# Minibinder design against sigma-70 region 2

The target is sigma-70 region 2 from *Leptospira ellinghausenii*.

Target sequence: MYSALLLLESSSLIHLNRIYAIYKAYGNEEALRELGMLDFPKSCYYFSLLGELYSKLDPMKSKEYYTQAISYVTSPHEINSIQNRMKKLL

Starting binder sequence: MTFEEAMRRIERWRRRVERSTTDPRARALKLEALDSAEIALRAIEARGEDDDYSIAMHWWKPLMA

All structures and binding outcomes here are computed predictions, and none has been measured.

## Trial 1: S36Y

S36Y makes the modelled interaction stronger. Ser36, in binder helix 2, only grazes target Asn17, Arg18 and Ala21, whereas tyrosine packs against target Ile14, Asn17 and Arg18. The large ring probably covers surface that serine is too short to reach. This becomes the best design so far.

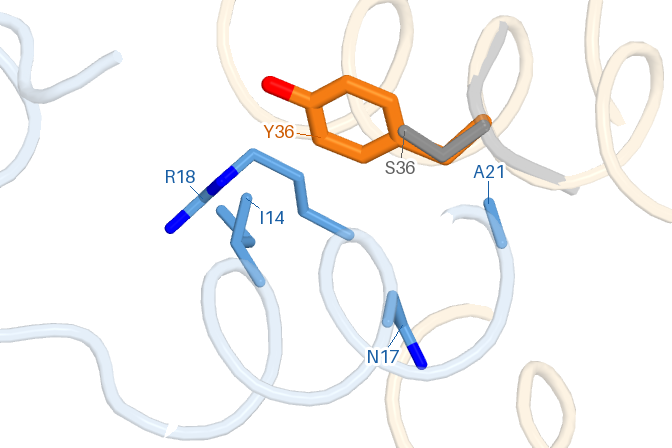
S36Y beside target Ile14, Asn17, Arg18 and Ala21, with the old side chain gray, the new one orange and target residues blue. Here and below, any dashes link polar atoms that lie close in one sampled model; a bond that most other predictions lack is treated as absent in the text.

## Trial 2: Y36F + A56I

With Y36F + A56I, the modelled interaction stays about the same. Phe36 keeps the packing on target Arg18 but not on Ile14 or Asn17, and Ile56 in helix 3 loses alanine's contact with target Tyr20. Binder Arg47 also loses a hydrogen bond to the target Ala25 backbone. Gains elsewhere may compensate: binder Ile55 reaches target Tyr20, and binder His58 hydrogen-bonds to target Ser81. Neither mutation is kept.

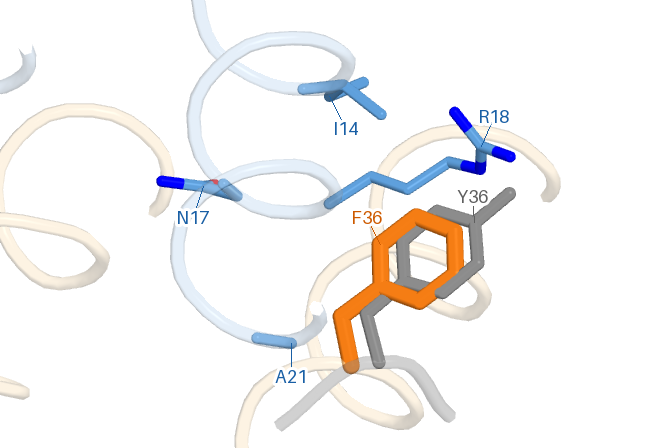
Y36F with target Ile14, Asn17, Arg18 and Ala21.

## Trial 3: H58F + P62R

H58F + P62R weakens the modelled interaction. Binder position 58 only brushes the target with either ring. Arg62 keeps proline's packing on target Tyr45, adding a hydrogen bond to it and a salt bridge to target Glu78. Binder Asp52 replaces Asp51 in pairing with target Lys24, and binder Arg47 loses its bond to target Ala25. Removing proline's backbone constraint may outweigh the gains, but neither mutation is isolated. Both are dropped.

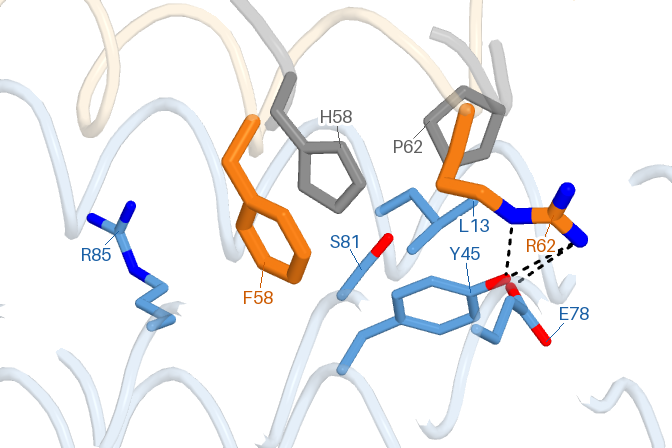
P62R and H58F with target Leu13, Tyr45, Glu78, Ser81 and Arg85.

## Trial 4: L29A

L29A leaves the modelled interaction essentially unchanged. Leu29 in binder helix 2 rests on target Ile14, which alanine hardly reaches. This hydrophobic contact therefore seems to contribute little. Leu29 stays.

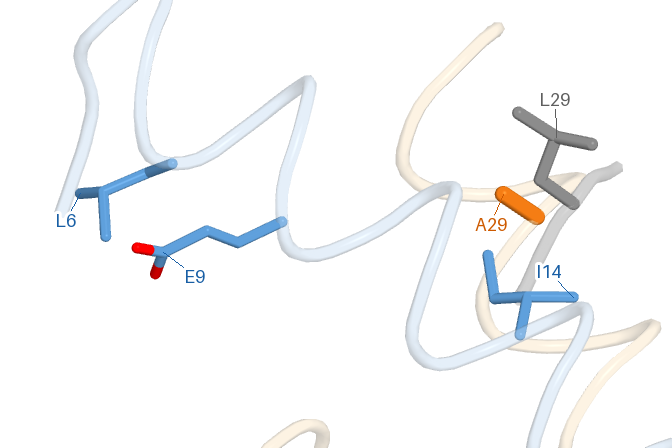
L29A with target Leu6, Glu9 and Ile14.

## Trial 5: E32I

After E32I, the modelled interaction is about as strong as before. Neither glutamate nor isoleucine makes lasting contact with the target from this helix 2 position, which may explain why removing the charge matters little. Binder Tyr36 loses its packing on target Asn17 at no evident cost. The mutation is not kept.

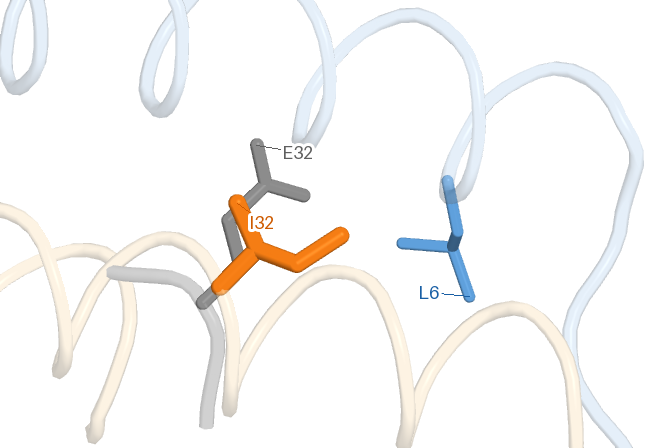
E32I with target Leu6.

## Trial 6: L29K + R47L

The modelled interaction gets much weaker with L29K + R47L. Beforehand, binder Leu29 lies against target Ile14, and binder Arg47 hydrogen-bonds to the backbone of target Lys24 and Ala25. The mutant cannot be placed reliably, so its contacts are unknown. Leucine's side chain cannot make arginine's hydrogen bonds, and lysine would put a charge beside a hydrophobic residue. Either could be responsible, and both are discarded.

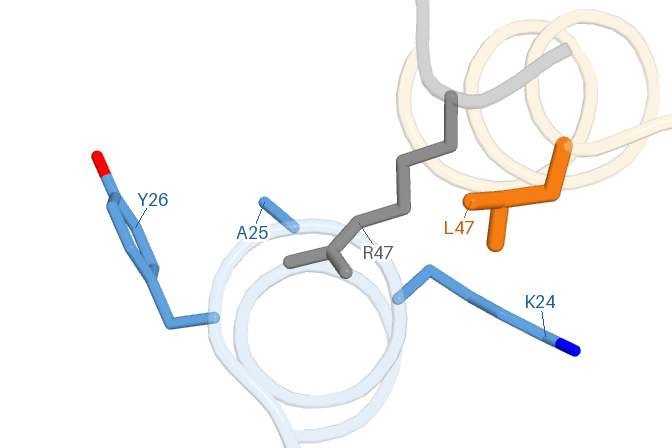
R47L with target Lys24, Ala25 and Tyr26.

## Trial 7: P62Y

P62Y gives a weaker modelled interaction. Tyrosine retains proline's packing on target Tyr45 and also reaches target Leu13, so the contacts do not explain the loss. Together with trial 3, this suggests that a compact, rigid proline suits the end of binder helix 3 better than a large side chain. Pro62 is retained.

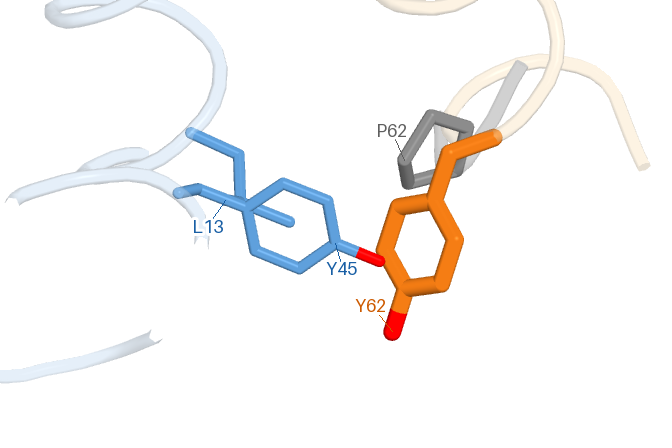
P62Y with target Leu13 and Tyr45.

## Trial 8: R25Q

R25Q makes little difference to the modelled interaction. Arg25, early in binder helix 2, has no consistent partner on the target, while glutamine lies against target Leu7. This peripheral contact apparently adds little, and the mutation is not carried forward.

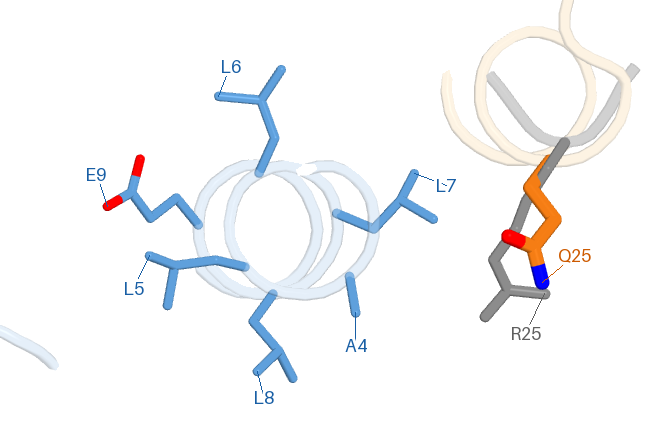
R25Q with target Ala4, Leu5, Leu6, Leu7, Leu8 and Glu9.

## Trial 9: A56R

A56R makes the modelled interaction much weaker. Binder Ala56 sits against target Tyr20, and the arginine variant has no dependable predicted binding arrangement. Isoleucine is tolerated here alongside Y36F in trial 2, so arginine's length or charge is a likelier cause than a strict need for alanine. Ala56 stays.

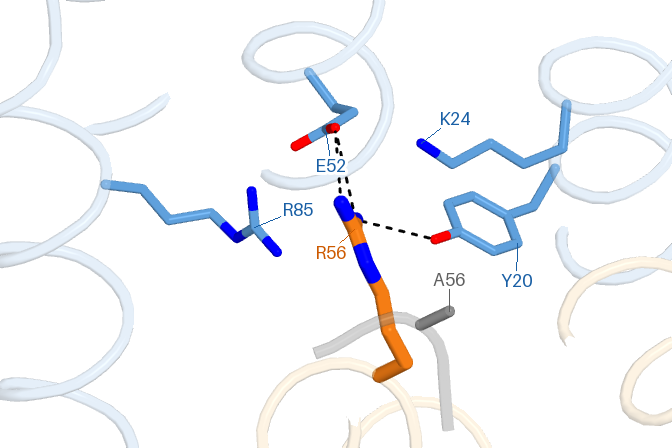
A56R with target Tyr20, Lys24, Glu52 and Arg85.

## Trial 10: A43N

With A43N, the modelled interaction weakens sharply. The methyl group of Ala43, in binder helix 2, packs against target Lys24 and Ala25. The mutant's placement is too uncertain to show contacts, but a larger, polar amide plausibly fits poorly where the helices approach closely. The mutation is dropped.

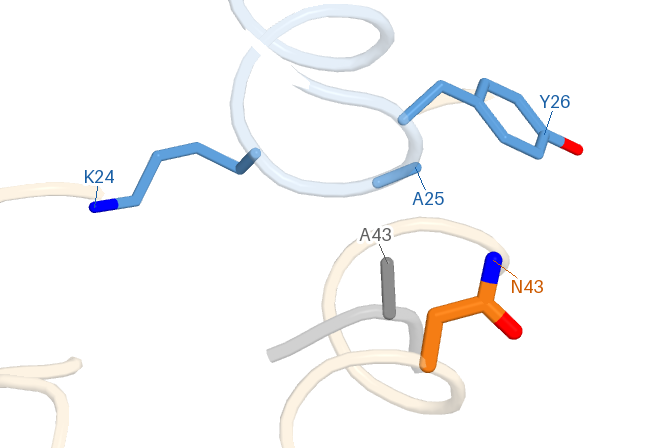
A43N with target Lys24, Ala25 and Tyr26.

## Trial 11: W59F

W59F makes the modelled interaction much stronger. Trp59 in binder helix 3 packs among target Tyr20, Tyr45, Ser48 and Leu49, with a backbone hydrogen bond to Tyr45. Phenylalanine gives up the Tyr45 contacts, keeps the rest and adds target Glu52.

Binder Ile55 now also meets target Glu52, binder Pro62 reaches target Leu13, and the salt bridge to target Lys24 passes from binder Asp51 to Asp52. The smaller ring may let the whole helix settle more snugly. W59F joins S36Y in the best design so far.

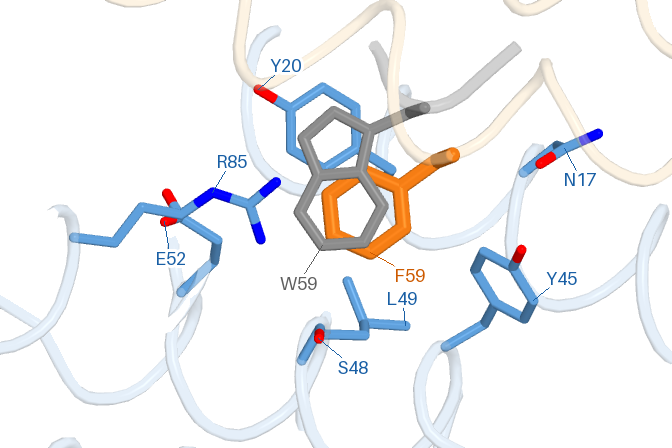
W59F with target Asn17, Tyr20, Tyr45, Ser48, Leu49, Glu52 and Arg85.

## Trial 12: D52I

D52I greatly weakens the modelled interaction. Asp52, near the start of binder helix 3, packs against target Lys24 and forms a salt bridge with it. No reliable complex is predicted with isoleucine, perhaps because a branched hydrophobic side chain offers this lysine no polar partner. Asp52 remains.

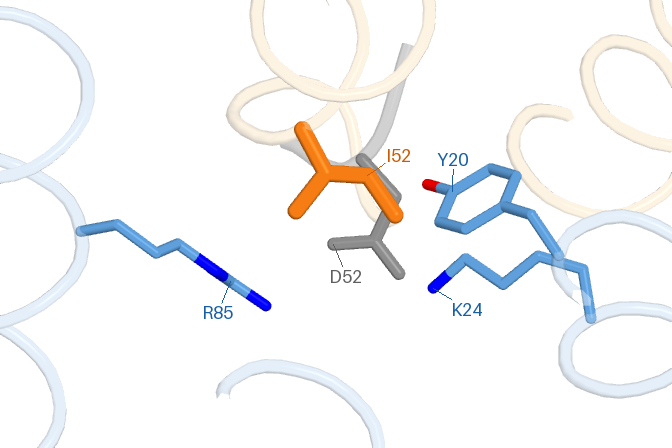
D52I with target Tyr20, Lys24 and Arg85.

## Trial 13: A43K

The modelled interaction is far weaker after A43K. Alanine fits against target Lys24 and Ala25, whereas the lysine variant cannot be positioned with confidence. Repulsion from target Lys24 may contribute, but neutral asparagine also does badly here, so limited space is the simpler inference. The binder keeps Ala43.

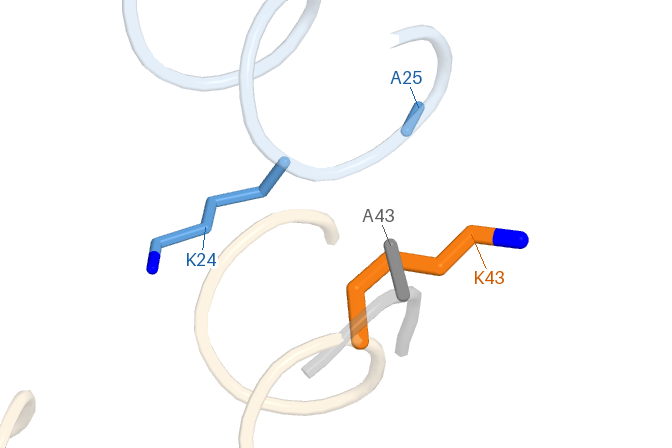
A43K with target Lys24 and Ala25.

## Trial 14: I44F

I44F yields a much weaker modelled interaction. Ile44 in binder helix 2 leans on target Lys24, whose side chain offers a hydrocarbon stretch as well as a charge. The mutant's contacts cannot be established. Since phenylalanine is also hydrophobic, its bulk or shape is the probable difficulty. It is not kept.

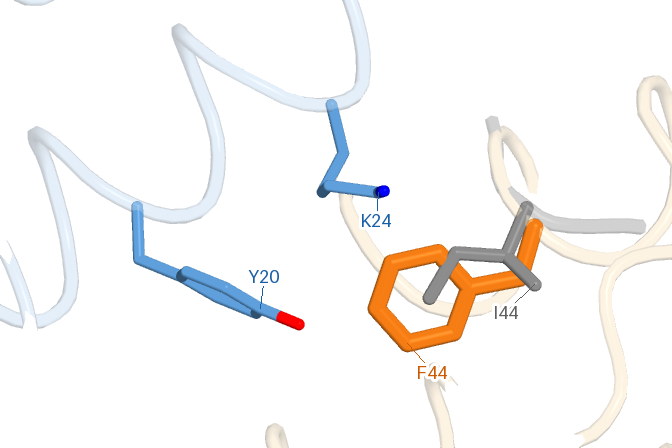
I44F with target Tyr20 and Lys24.

## Trial 15: A33T + I39S

Together, A33T + I39S make the modelled interaction much weaker. In binder helix 2, Ala33 touches target Ile14 and Ile39 covers target Ala21, but the mutant has no trustworthy placement. Threonine might crowd the first site, or serine might remove hydrophobic packing from the second. Their effects cannot be separated, and both are discarded.

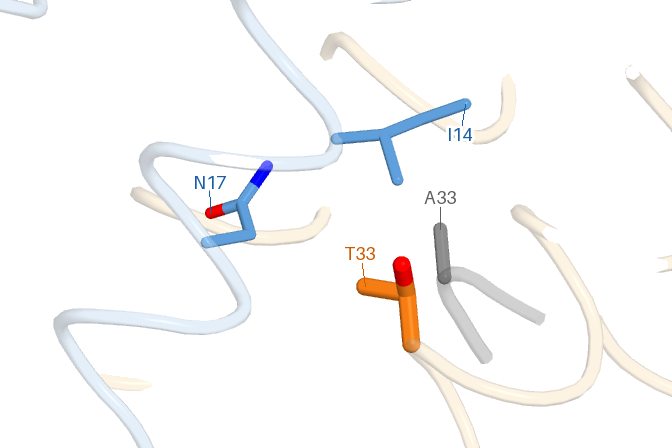
A33T with target Ile14 and Asn17.

## Trial 16: A40E + D52Y

A40E + D52Y leaves the modelled interaction about level. Binder Ala40 packs on target Tyr20, Ala21 and Lys24. Glutamate loses Ala21 but adds a hydrogen bond to Tyr20 and a salt bridge to Lys24. Binder Tyr52 gives up aspartate's contacts with target Lys24 and rests on target Arg85.

The binder shifts, and its Asp51, Ser54 and His58 gain contacts with target Lys88, Ser81 and Ile82, respectively. Binder Ala33 and Tyr36 lose target Ile14, and Tyr36 also loses target Asn17. Glu40 may be replacing the salt bridge of Asp52, which would explain the contrast with D52I. Neither mutation is kept.

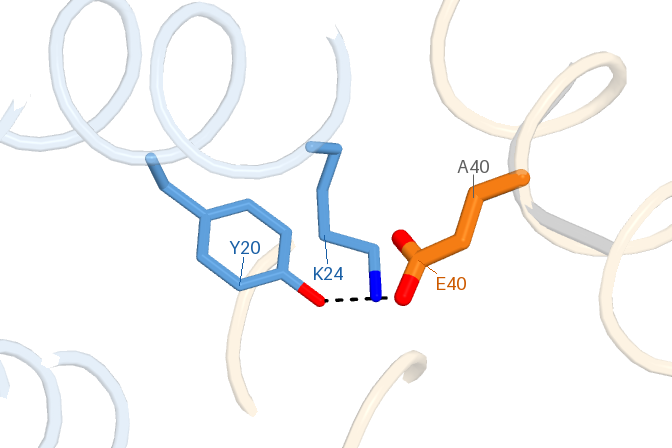
A40E with target Tyr20 and Lys24, with the old binder laid onto the new pose.

## Trial 17: S54E + H58F

With S54E + H58F, the modelled interaction gets much stronger. Binder position 54 has no steady target contact before or after. Binder His58 packs only on target Tyr45, while phenylalanine also reaches target Glu78, Ser81 and Ile82. Target Arg85 gains a backbone hydrogen bond from binder Asp51 and a salt bridge with binder Asp52, while binder Ala43 loses target Ala25.

The contacts suggest broader packing by the nonpolar ring, but glutamate could also help by stabilizing helix 3, and neither mutation is tested alone. Phe58 hardly touches the target in trial 3, so its fit seems to depend on its neighbors. Both mutations are kept.

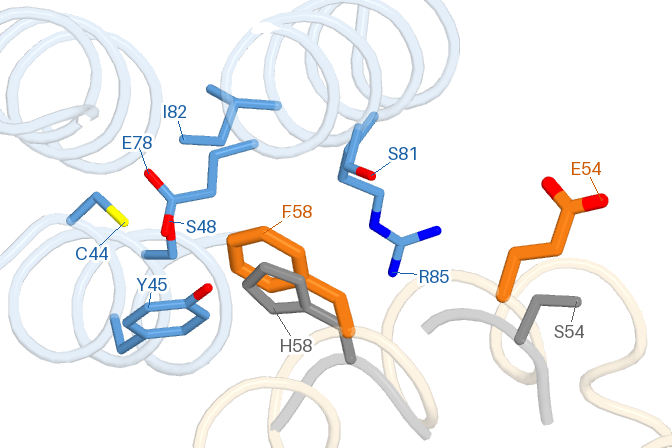
H58F and S54E with target Cys44, Tyr45, Ser48, Glu78, Ser81, Ile82 and Arg85.

## The best design

The best design overall carries S36Y + S54E + H58F + W59F. Its modelled interaction is much stronger than that of the starting binder, and its interface is predicted with confidence.

Final binder sequence: MTFEEAMRRIERWRRRVERSTTDPRARALKLEALDYAEIALRAIEARGEDDDYEIAMFFWKPLMA

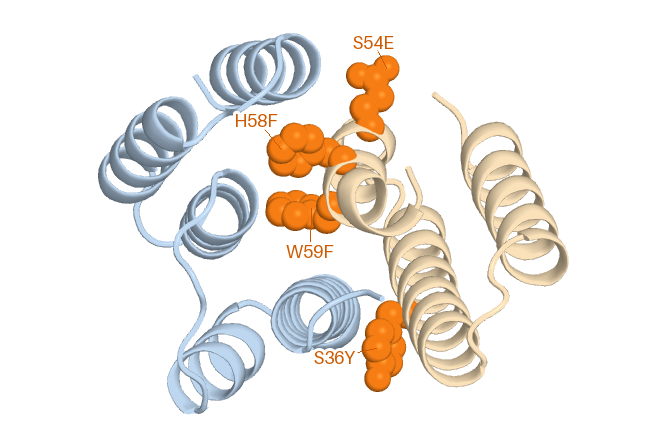
The final complex, with the target pale blue, the binder pale orange and side chains that differ from the start as orange spheres.

## What this target wants from a binder

The predictions favor well-fitted aromatic rings on binder helices 2 and 3. Tyrosine at 36 covers target Asn17 and Arg18. Phenylalanine suits 59 better than tryptophan, lying among target Tyr20, Tyr45, Ser48, Leu49 and Glu52 in the final model. Phenylalanine at 58, introduced with Glu54, spans target Tyr45, Glu78, Ser81 and Ile82.

Around target Lys24, they favor close packing by binder Ala43 and Ile44, plus an acidic partner such as binder Asp52, which also pairs with target Arg85. Binder Ala33, Ile39 and the hydrogen-bonding Arg47 seem worth preserving, although that evidence comes from paired mutations.

The predictions argue against larger residues at binder positions 43, 44 and 62, arginine at 56, and removing the acid at 52 without a substitute. The single mutations at 25, 29 and 32 make little difference, and extra contacts alone do not ensure a stronger modelled interaction.